# Tuning a minibinder against a NusG-like domain

The target is a NusG-like N-terminal domain-containing protein from Methylobacteriaceae, and the sequence used here may cover just one domain of it. The binding site spans helices, strands and loops, mixing hydrophobic side chains with many arginines.

Target sequence: MASPTIDPTLCWYIAKTTPRMGVRALEALQAAEVVTYQPRASEVVVRRGRRVVRRTPMLIRTVFIGVKDEPHLAVAKDRPGVAEIVCYPVEDKSLEGNISGPVLKPARLNAEGLQRFVDRIAKGEIVEPVGIKIGQGVMVTDGPFASFPATVERILPDDRIAVSVSLFGRASLIELNIAQVQLL

Starting binder, a helical design of 70 residues: QEEEEEEEEDDEDEEEELVRREKENLVPNVIIIAYLIFLHRSEYYSKKEALKQFIINVKFFLEKYEKYFQ

In silico complex, binder last:
């Protein structure tokens, strides 16, 4: 899977979104020409009695944003569903006679540093589904091996895993969708 | 109208779960944010100075964001 490209000509920051407005915030930011990046992992949830795969943000209510300049950052801050731009305290030594304590500055990110973070996620090549690790015991819940215990051997692209099932004293490697297993 | 109310209940259950997970993942998420800031600051400051700010930032973010769950 090709990793997203972080545009180095943009100024990168971090936005926190309002609860329950994450999708709306992304749409509003994109409509305002703000570039967004929000890494996601797959997880299995039960909805109306069925096991389904959902793509959930790896960082809850957190979106990396790329803007053109400071006025564009102000536009991003005002989008519906954006609660704040992440800031951190820095001692302001630029003032003559420095009287005050720290000032909050928007957390400017280095585009190259953010790209390395993105590349590590992509070079993990397969973002591990939530709660599923190599070596994990699982129960197969669907398919011809339903009700068999298995061990996760590999994590595969597209929400698939390779698991080993012991049949008659022999391990058989099979590929399943993560929705077809339940953690033990 | 009944189906709409059931869908609203499902959305509220999902939101409650997300809030719970946000609380559970507060520390690792703060560390990721502080780490990315550290990478940026490492371009301009010594490793020692950037690490000092990293520690300050982790403490600051934990105090700030923990209040959302009290």
């Amino acid at each position: 899977m090709a990793s997203p490209t972080i545009d180095p000509t943009l100024c990168w920051y971090i936005a926190k979104t309002t609860p329950r407005m994450g999708v709306r915030a992304l749409e509003a930011l994109q409509a305002a020409e703000v570039v967004t990046y929000q890494p996601r992992a797959s997880e299995v949830v039960v909805r109306r009695g069925r096991r389904v795969v959902r793509r959930t943000p790896m960082l809850i209510r957190t979106v990396f944003i790329g803007v053109k300049d400071e006025p564009h950052l102000a536009v991003a801050k005002d989008r519906p569903g954006v609660a704040e731009i992440v800031c951190y305290p820095v001692e302001d030594k630029s003032l003559e006679g420095n009287i005050s304590g720290p000032v909050l500055k928007p957390a400017r990110l280095n585009a190259e540093g953010l790209q390395r973070f993105v590349d590590r996620i992509a070079k993990g090549e397969i973002v591990e589904p939530v709660g599923i690790k190599i070596g994990q015991g699982v129960m197969v819940t669907d398919g011809p091996f339903a009700s068999f215990p298995a061990t996760v051997e590999r994590i595969l692209p597209d929400d698939r895993i390779a698991v080993s099932v012991s049949l008659f004293g022999r391990a058989s490697l099979i590929e399943l969708n993560i929705a077809q297993v339940q953690l033990l | 109208q009944e189906e709409e109310e059931e869908e609203e209940e499902d959305d509220e259950d999902e939101e409650e779960e997300l809030v719970r997970r946000e609380k559970e993942n507060l520390v690792p998420n703060v560390i990721i944010i502080a780490y990315l800031i550290f990478l940026h600051r490492s371009e301009y400051y010594s490793k020692k100075e950037a690490l000092k700010q990293f520690i300050i930032n982790v403490k600051f973010f934990l105090e700030k964001y923990e209040k959302y769950f009290q």

Every structure and binding outcome described here comes from computational prediction, with nothing measured.

In the starting model, the binder's second and third helices lie against the target, while its acidic first helix reaches target Arg48. Each candidate adds mutations to the incumbent, the best design so far. Mutations always belong to the binder, and target residues are labelled as such.

## Candidate 1

What the p.Asp10Tyr, p.Phe61Val variant does to predicted binding, relative to the incumbent, is reduce it sharply. Binder Asp10 only grazes target Arg47 and Arg48, whereas binder Phe61 rests against target Val86 and Cys87. The variant cannot be placed reliably, so there are no new contacts to inspect. Losing the aromatic ring at 61 is a plausible cause, though the two mutations are not separated.

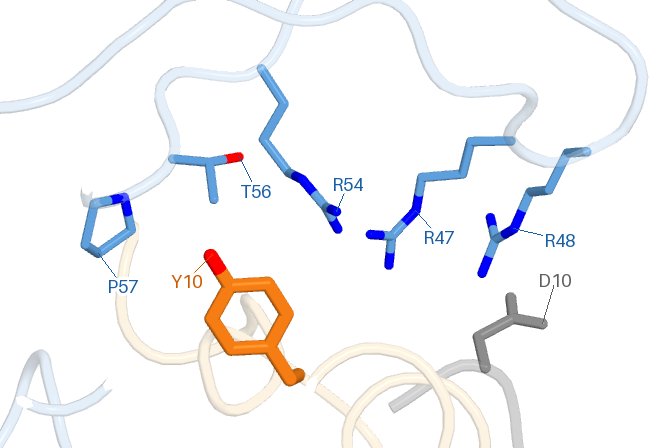
Binder p.Asp10Tyr overlaid on the earlier pose, with the old side chain gray, the new one orange, and target residues including Arg47, Arg48 and Arg54 blue. These views use one predicted model apiece and draw its polar contacts as dashes; the text follows the consensus of the predictions, so the two can differ.

## Candidate 2

A quick pass on p.Glu15Gln, p.His40Tyr and p.Tyr68Arg: together they seem to help predicted binding. Binder Gln15 still touches target Arg20, and binder Tyr40 covers target Arg108, Leu109 and Asn110, as histidine does. Position 68 exchanges a hydrogen bond to target Glu84 for contact with target Pro19, despite the like charge of nearby target Arg61. Binder Asp10 also settles against target Arg47. No single mutation can take the credit, and all three pass into the new incumbent.

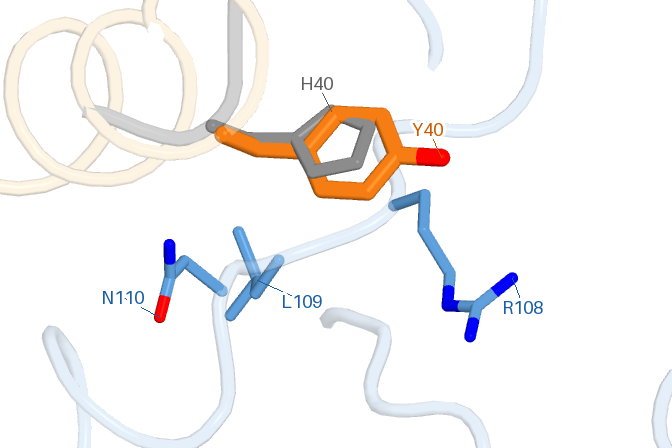
Binder p.His40Tyr beside target Arg108, Leu109 and Asn110.

## Candidate 3

In modelled binding, the p.Glu16Ser, p.Glu22Asp, p.Ile33Asn variant underperforms the incumbent by a wide margin. Position 16 has no lasting contact either way. The shorter binder Asp22 keeps the salt bridge to target Arg61 but stops packing against it. Binder Asn33 still meets target Ile14, now setting a polar amide against a hydrocarbon side chain, a mismatch that may explain much of the loss.

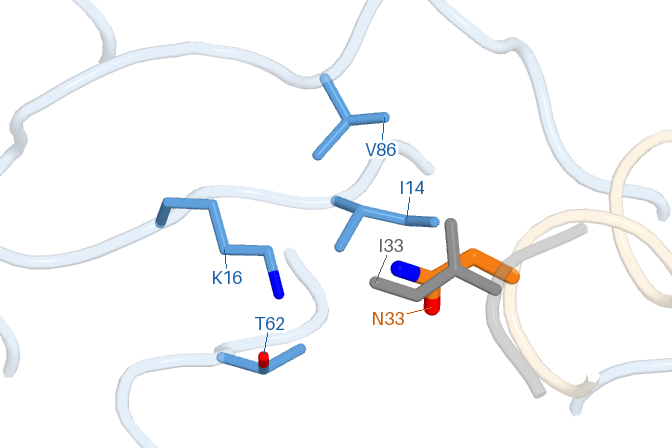
Binder p.Ile33Asn among target Ile14, Lys16, Thr62 and Val86.

## Candidate 4

What p.Leu36Met and p.Phe60Trp do to computed binding is reduce it. Binder Leu36 contacts target Phe64, Leu114 and Phe117; methionine trades the last for target Leu109 and adds a backbone hydrogen bond with target Asn110. Binder Trp60 leaves target Tyr88 and bonds to the backbone of target Cys87. Binder Ile32 and Leu39 also lose contacts, suggesting that the new shapes disturb their neighbours' fit.

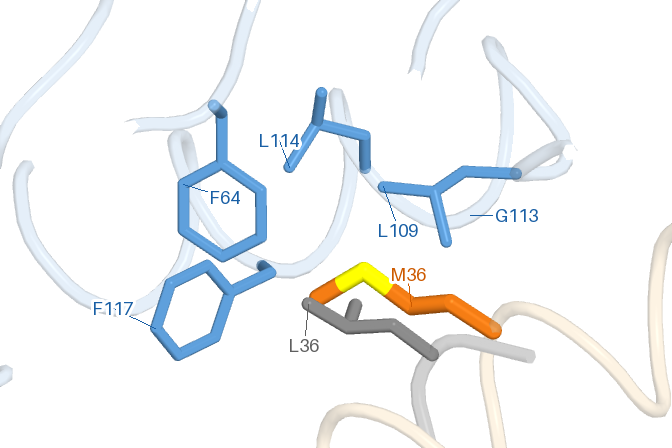
Binder p.Leu36Met with target Phe64, Leu109, Leu114 and Phe117.

## Candidate 5

A first look at p.Ile32His with p.Arg68Tyr: the pair seems to hurt predicted binding badly. Binder His32 keeps target Phe117 but loses target Leu59. The restored binder Tyr68 gives up target Pro19 and only brushes target Arg61. A polar imidazole probably suits the hydrophobic surroundings of position 32 poorly, although the reversion may contribute.

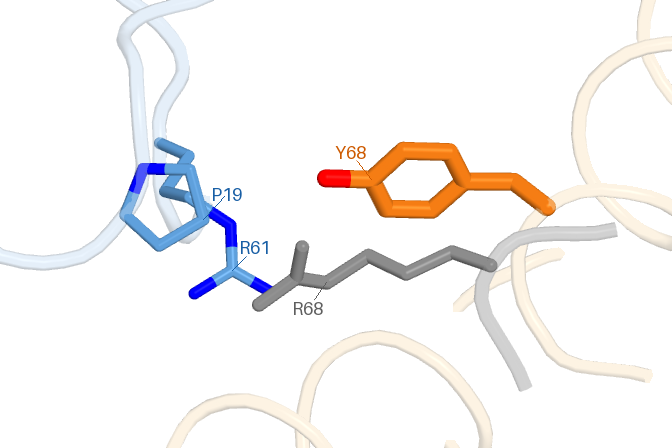
Binder p.Arg68Tyr near target Pro19 and Arg61.

## Candidate 6

The p.Glu6Lys, p.Asp10Gly, p.Tyr65Trp variant's predicted binding parallels the incumbent's. Removing the two acids costs their salt bridges to target Arg47 and Arg48, and the pose shifts. Binder Trp65 keeps tyrosine's contact with target Lys16, adding target Val86 and a hydrogen bond to target Glu84. Either gains offset losses or neither matters much, and the incumbent stays.

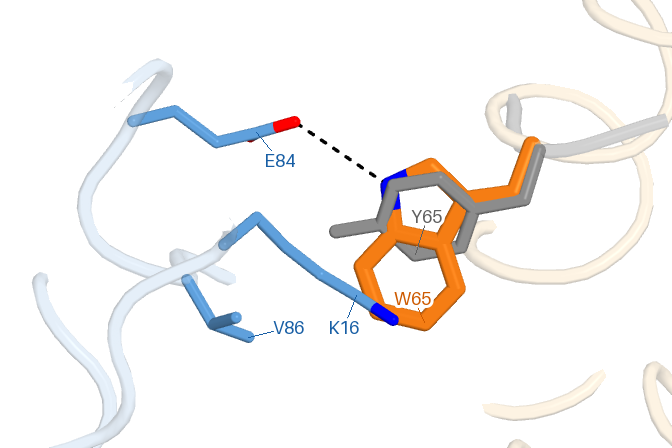
Binder p.Tyr65Trp with target Lys16, Glu84 and Val86.

## Candidate 7

What p.Leu18Ser and p.Tyr40Gln do to expected binding is essentially nothing. Binder Leu18 only skims target Thr56 and Ile60, so serine forfeits little by making no stable contact. Binder Gln40 lies along target Arg108, Leu109 and Asn110 just as tyrosine does, which suggests that this loop does not require an aromatic partner.

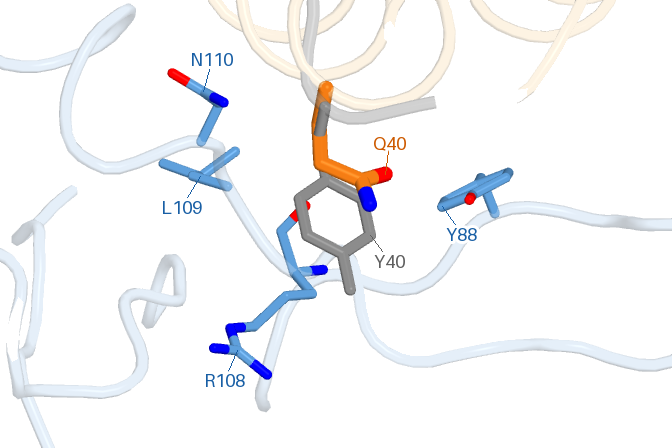
Binder p.Tyr40Gln beside target Tyr88, Arg108, Leu109 and Asn110.

## Candidate 8

A quick pass on p.Glu4Tyr, p.Glu22His and p.Ile33Phe: they seem to hurt modelled binding. Position 4 has no consistent partner before or after. Binder His22 retains target Ile60 but loses both packing and the salt bridge with target Arg61. Binder Phe33 reaches target Thr62 as well as Ile14, and the pose moves. The missing charge pair, the added bulk or both could be responsible.

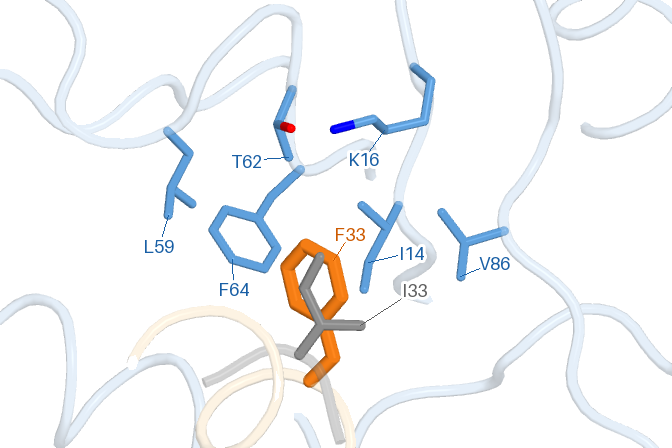
Binder p.Ile33Phe among target Ile14, Leu59, Thr62 and Phe64.

## Candidate 9

With p.Asp10Leu, p.Tyr40His and p.Tyr65Trp, computed binding roughly matches the incumbent's. Binder Leu10 drops the salt bridges to target Arg47 and Arg48 and scarcely reaches target Arg54. Binder His40 preserves the loop contacts, while binder Trp65 again adds target Val86 and Glu84. The bridges from position 10 look dispensable, perhaps because water competes well for such charges.

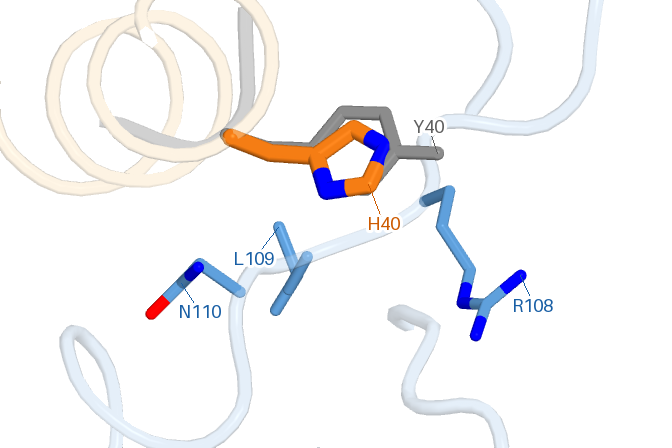
Binder p.Tyr40His against target Arg108, Leu109 and Asn110.

## Candidate 10

What p.Ile37Val, p.Glu43Arg and p.Gln53Ile do to predicted binding is weaken it greatly. In the incumbent, binder Ile37 touches target Tyr88 and Ala107, and binder Glu43 hydrogen-bonds to target Asn110. Binder Gln53 meets target Tyr88 and bonds to the backbone of target Pro89. The variant has no trustworthy pose, so any explanation is tentative: valine is shorter, isoleucine's side chain cannot hydrogen-bond, and arginine brings positive charge toward an already basic site.

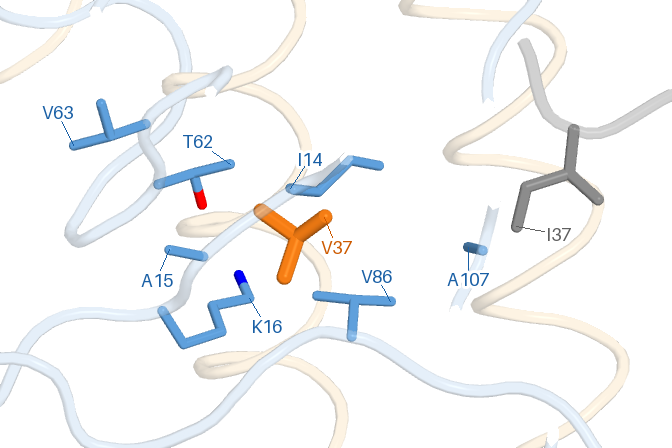
Binder p.Ile37Val overlaid on the earlier pose, near target Ile14, Val86 and Ala107.

## Candidate 11

A first look at p.Glu14Tyr with p.Glu66Arg: the pair seems to help computed binding. Binder Tyr14 keeps glutamate's contact with target Arg54 and extends to target Thr56, while position 66 stays out of steady contact. Binder Glu9 gains target Val23 as binder Asp10 releases target Arg47. Aromatic rings pack well against arginine, making the tyrosine the likelier contributor, though it is not tested alone. Both mutations join the incumbent.

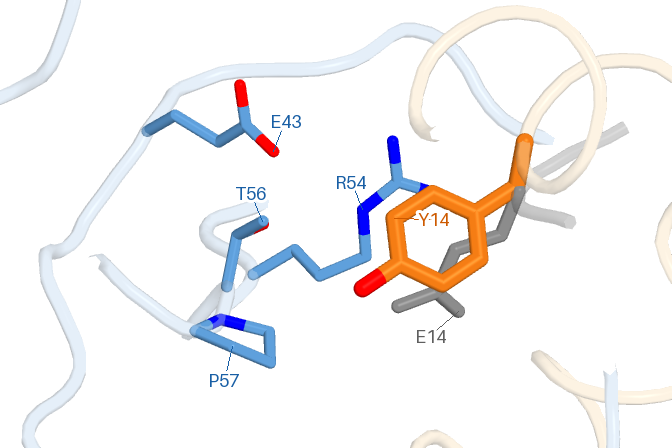
Binder p.Glu14Tyr with target Glu43, Arg54, Thr56 and Pro57.

## Candidate 12

The p.Leu36Phe, p.Ile37Val, p.Phe61His variant's predicted binding falls far below the incumbent's. Binder Phe36 adds target Gly113 and Phe117, but binder Leu39 and Ile32 lose those same partners, as though crowded out. Binder Val37 keeps isoleucine's contacts. Binder His61 replaces packing against target Val86 and Cys87 with a hydrogen bond to the latter's backbone, which may be poor compensation for lost hydrophobic contact.

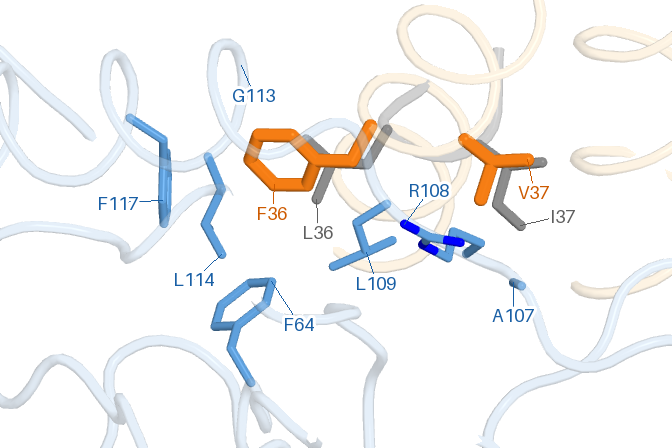
Binder p.Leu36Phe and p.Ile37Val with target Phe64, Ala107, Leu114 and Phe117.

## Candidate 13

What p.Glu4Arg, p.Glu8Lys and p.Arg21Lys do to modelled binding is next to nothing. Position 4 swaps a hydrogen bond with target Arg47 for a salt bridge with target Asp159. Binder Lys8 loses the bridge to target Arg54, while binder Lys21 keeps the one to target Glu43. Binder Glu3 and Glu5 pick up target Arg50 and Arg47, so the acidic helix appears able to rearrange its pairings.

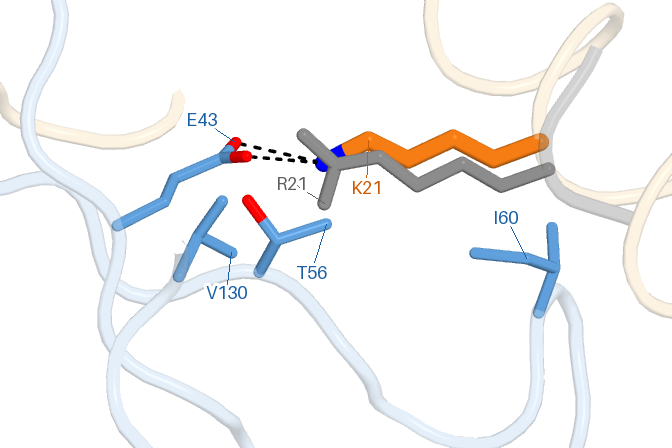
Binder p.Arg21Lys near target Glu43, Thr56, Ile60 and Val130.

## Candidate 14

A quick pass on p.Tyr40His, p.Arg41Tyr and p.Tyr65Trp: they seem neutral for predicted binding. Binder Tyr41 still leans on target Tyr88, shedding both arginine's hydrogen bond to it and the like-charge encounter with target Lys105. These effects may cancel. Binder His40 holds the same loop, and the extra contacts of binder Trp65 again come with no net gain.

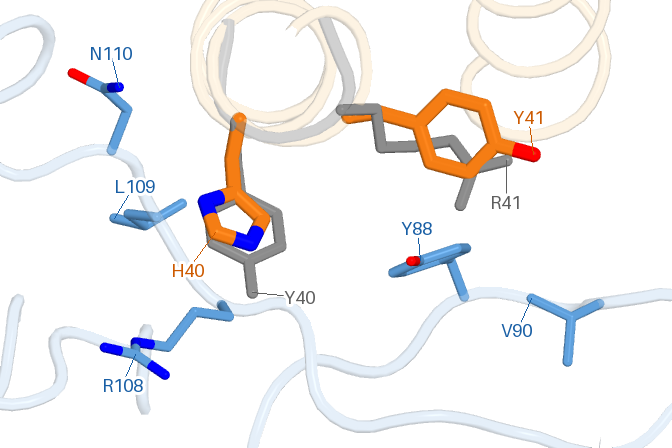
Binder p.Tyr40His and p.Arg41Tyr with target Tyr88, Val90, Arg108 and Asn110.

## Candidate 15

The p.Tyr40Gln, p.Arg41Tyr variant's expected binding is about level with the incumbent's. In a shifted pose, binder Gln40 adds hydrogen bonds to target Asn110, while position 41 again keeps its packing but loses its hydrogen bond with target Tyr88. Binder Leu36 and Phe60 lose target Leu109 and Tyr88, respectively. New hydrogen bonds need not bring a net benefit when other contacts loosen.

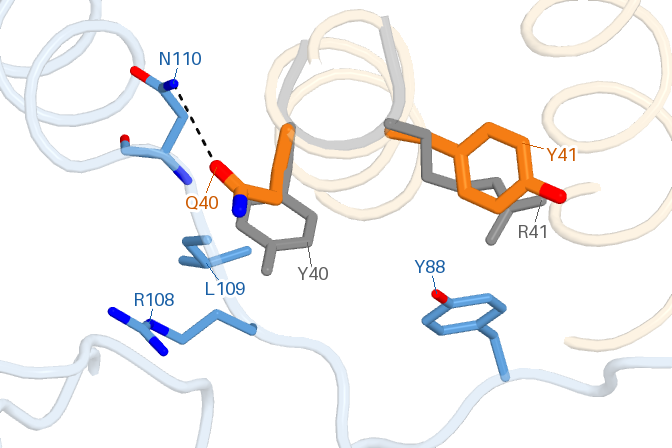
Binder p.Tyr40Gln and p.Arg41Tyr near target Tyr88 and Asn110, with the old binder overlaid on the new pose.

## Candidate 16

What p.Tyr14Asp and p.Arg41Tyr do to computed binding is lower it. Binder Asp14 forms a salt bridge with target Arg54 but gives up the ring's packing against target Arg54 and Thr56. Binder Tyr41 behaves as it does in the neutral candidates 14 and 15. That points to position 14, where broad contact appears to be worth more than a complementary charge.

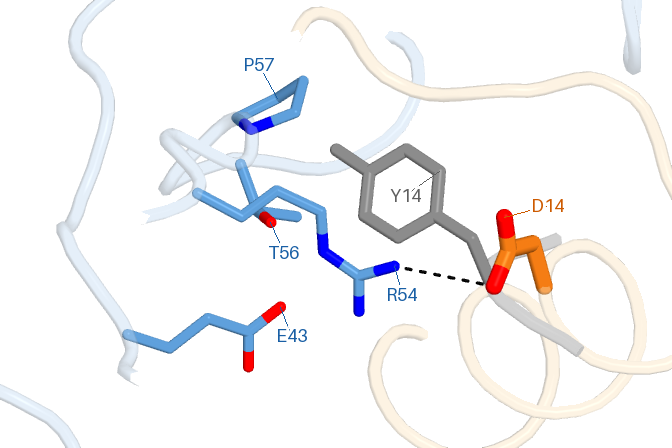
Binder p.Tyr14Asp with target Glu43, Arg54, Thr56 and Pro57.

## Candidate 17

A first look at p.Asn29Thr, p.Leu36Val and p.Leu39Phe: they seem to hurt predicted binding. Binder Thr29 keeps target Leu59. The shorter binder Val36 touches target Leu109 and Phe117 but loses target Phe64 and Leu114, and binder Phe39 comes away from target Gly113. The pose shifts, parting binder Ile33 and Ile37 from target Ile14 and Tyr88. Shape, as well as hydrophobicity, seems to matter along this helix.

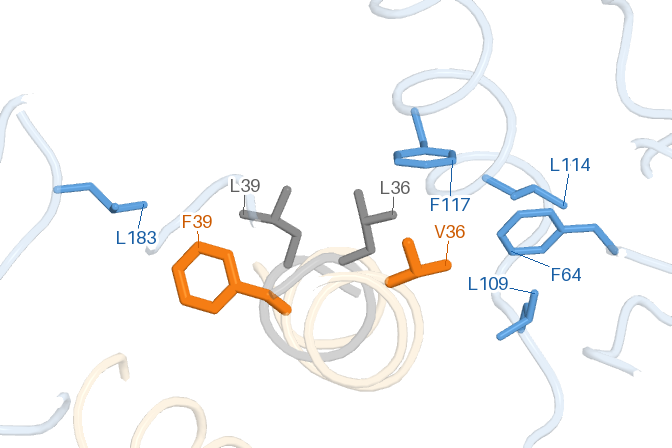
Binder p.Leu36Val and p.Leu39Phe near target Phe64, Leu109, Leu114 and Phe117, with the old binder overlaid on the new pose.

## The resulting design and what the predictions favor

The best design overall is candidate 11, which has a confidently modelled interface and better predicted binding than the start. It carries p.Glu14Tyr, p.Glu15Gln, p.His40Tyr, p.Glu66Arg and p.Tyr68Arg.

Final sequence: QEEEEEEEEDDEDYQEELVRREKENLVPNVIIIAYLIFLYRSEYYSKKEALKQFIINVKFFLEKYRKRFQ

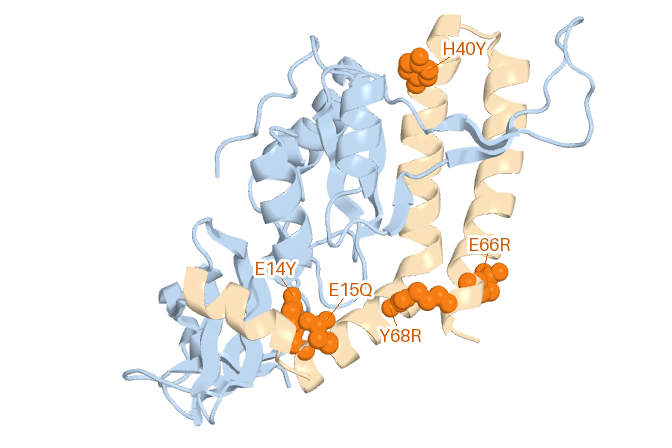
The whole final complex, with the target pale blue, the binder pale orange and side chains that differ from the start as orange spheres.

Because mutations always come in groups here, preferences at single positions are inferences. The predictions favor an aliphatic face on the second helix: binder Ile32, Ile33, Leu36, Ile37 and Leu39 against a surface that includes target Ile14, Phe64, Tyr88, Leu114 and Phe117. They also favor binder Phe60 and Phe61 along target Val86 to Pro89. Every candidate that alters these positions fares worse.

Around this core, the models favor an aromatic at binder position 14 against target Arg54 and Thr56, glutamate at 22 for target Arg61, and a positive charge at 21 for target Glu43. The hydrogen-bonding binder Glu43 and Gln53, and possibly binder Arg68, look worth keeping. Binder position 40 accepts histidine, tyrosine or glutamine, 41 accepts tyrosine, 65 accepts tryptophan, and the first helix tolerates several charge changes.

The predictions argue against making the core polar, enlarging or trimming its side chains, and giving up close packing for an extra hydrogen bond or salt bridge.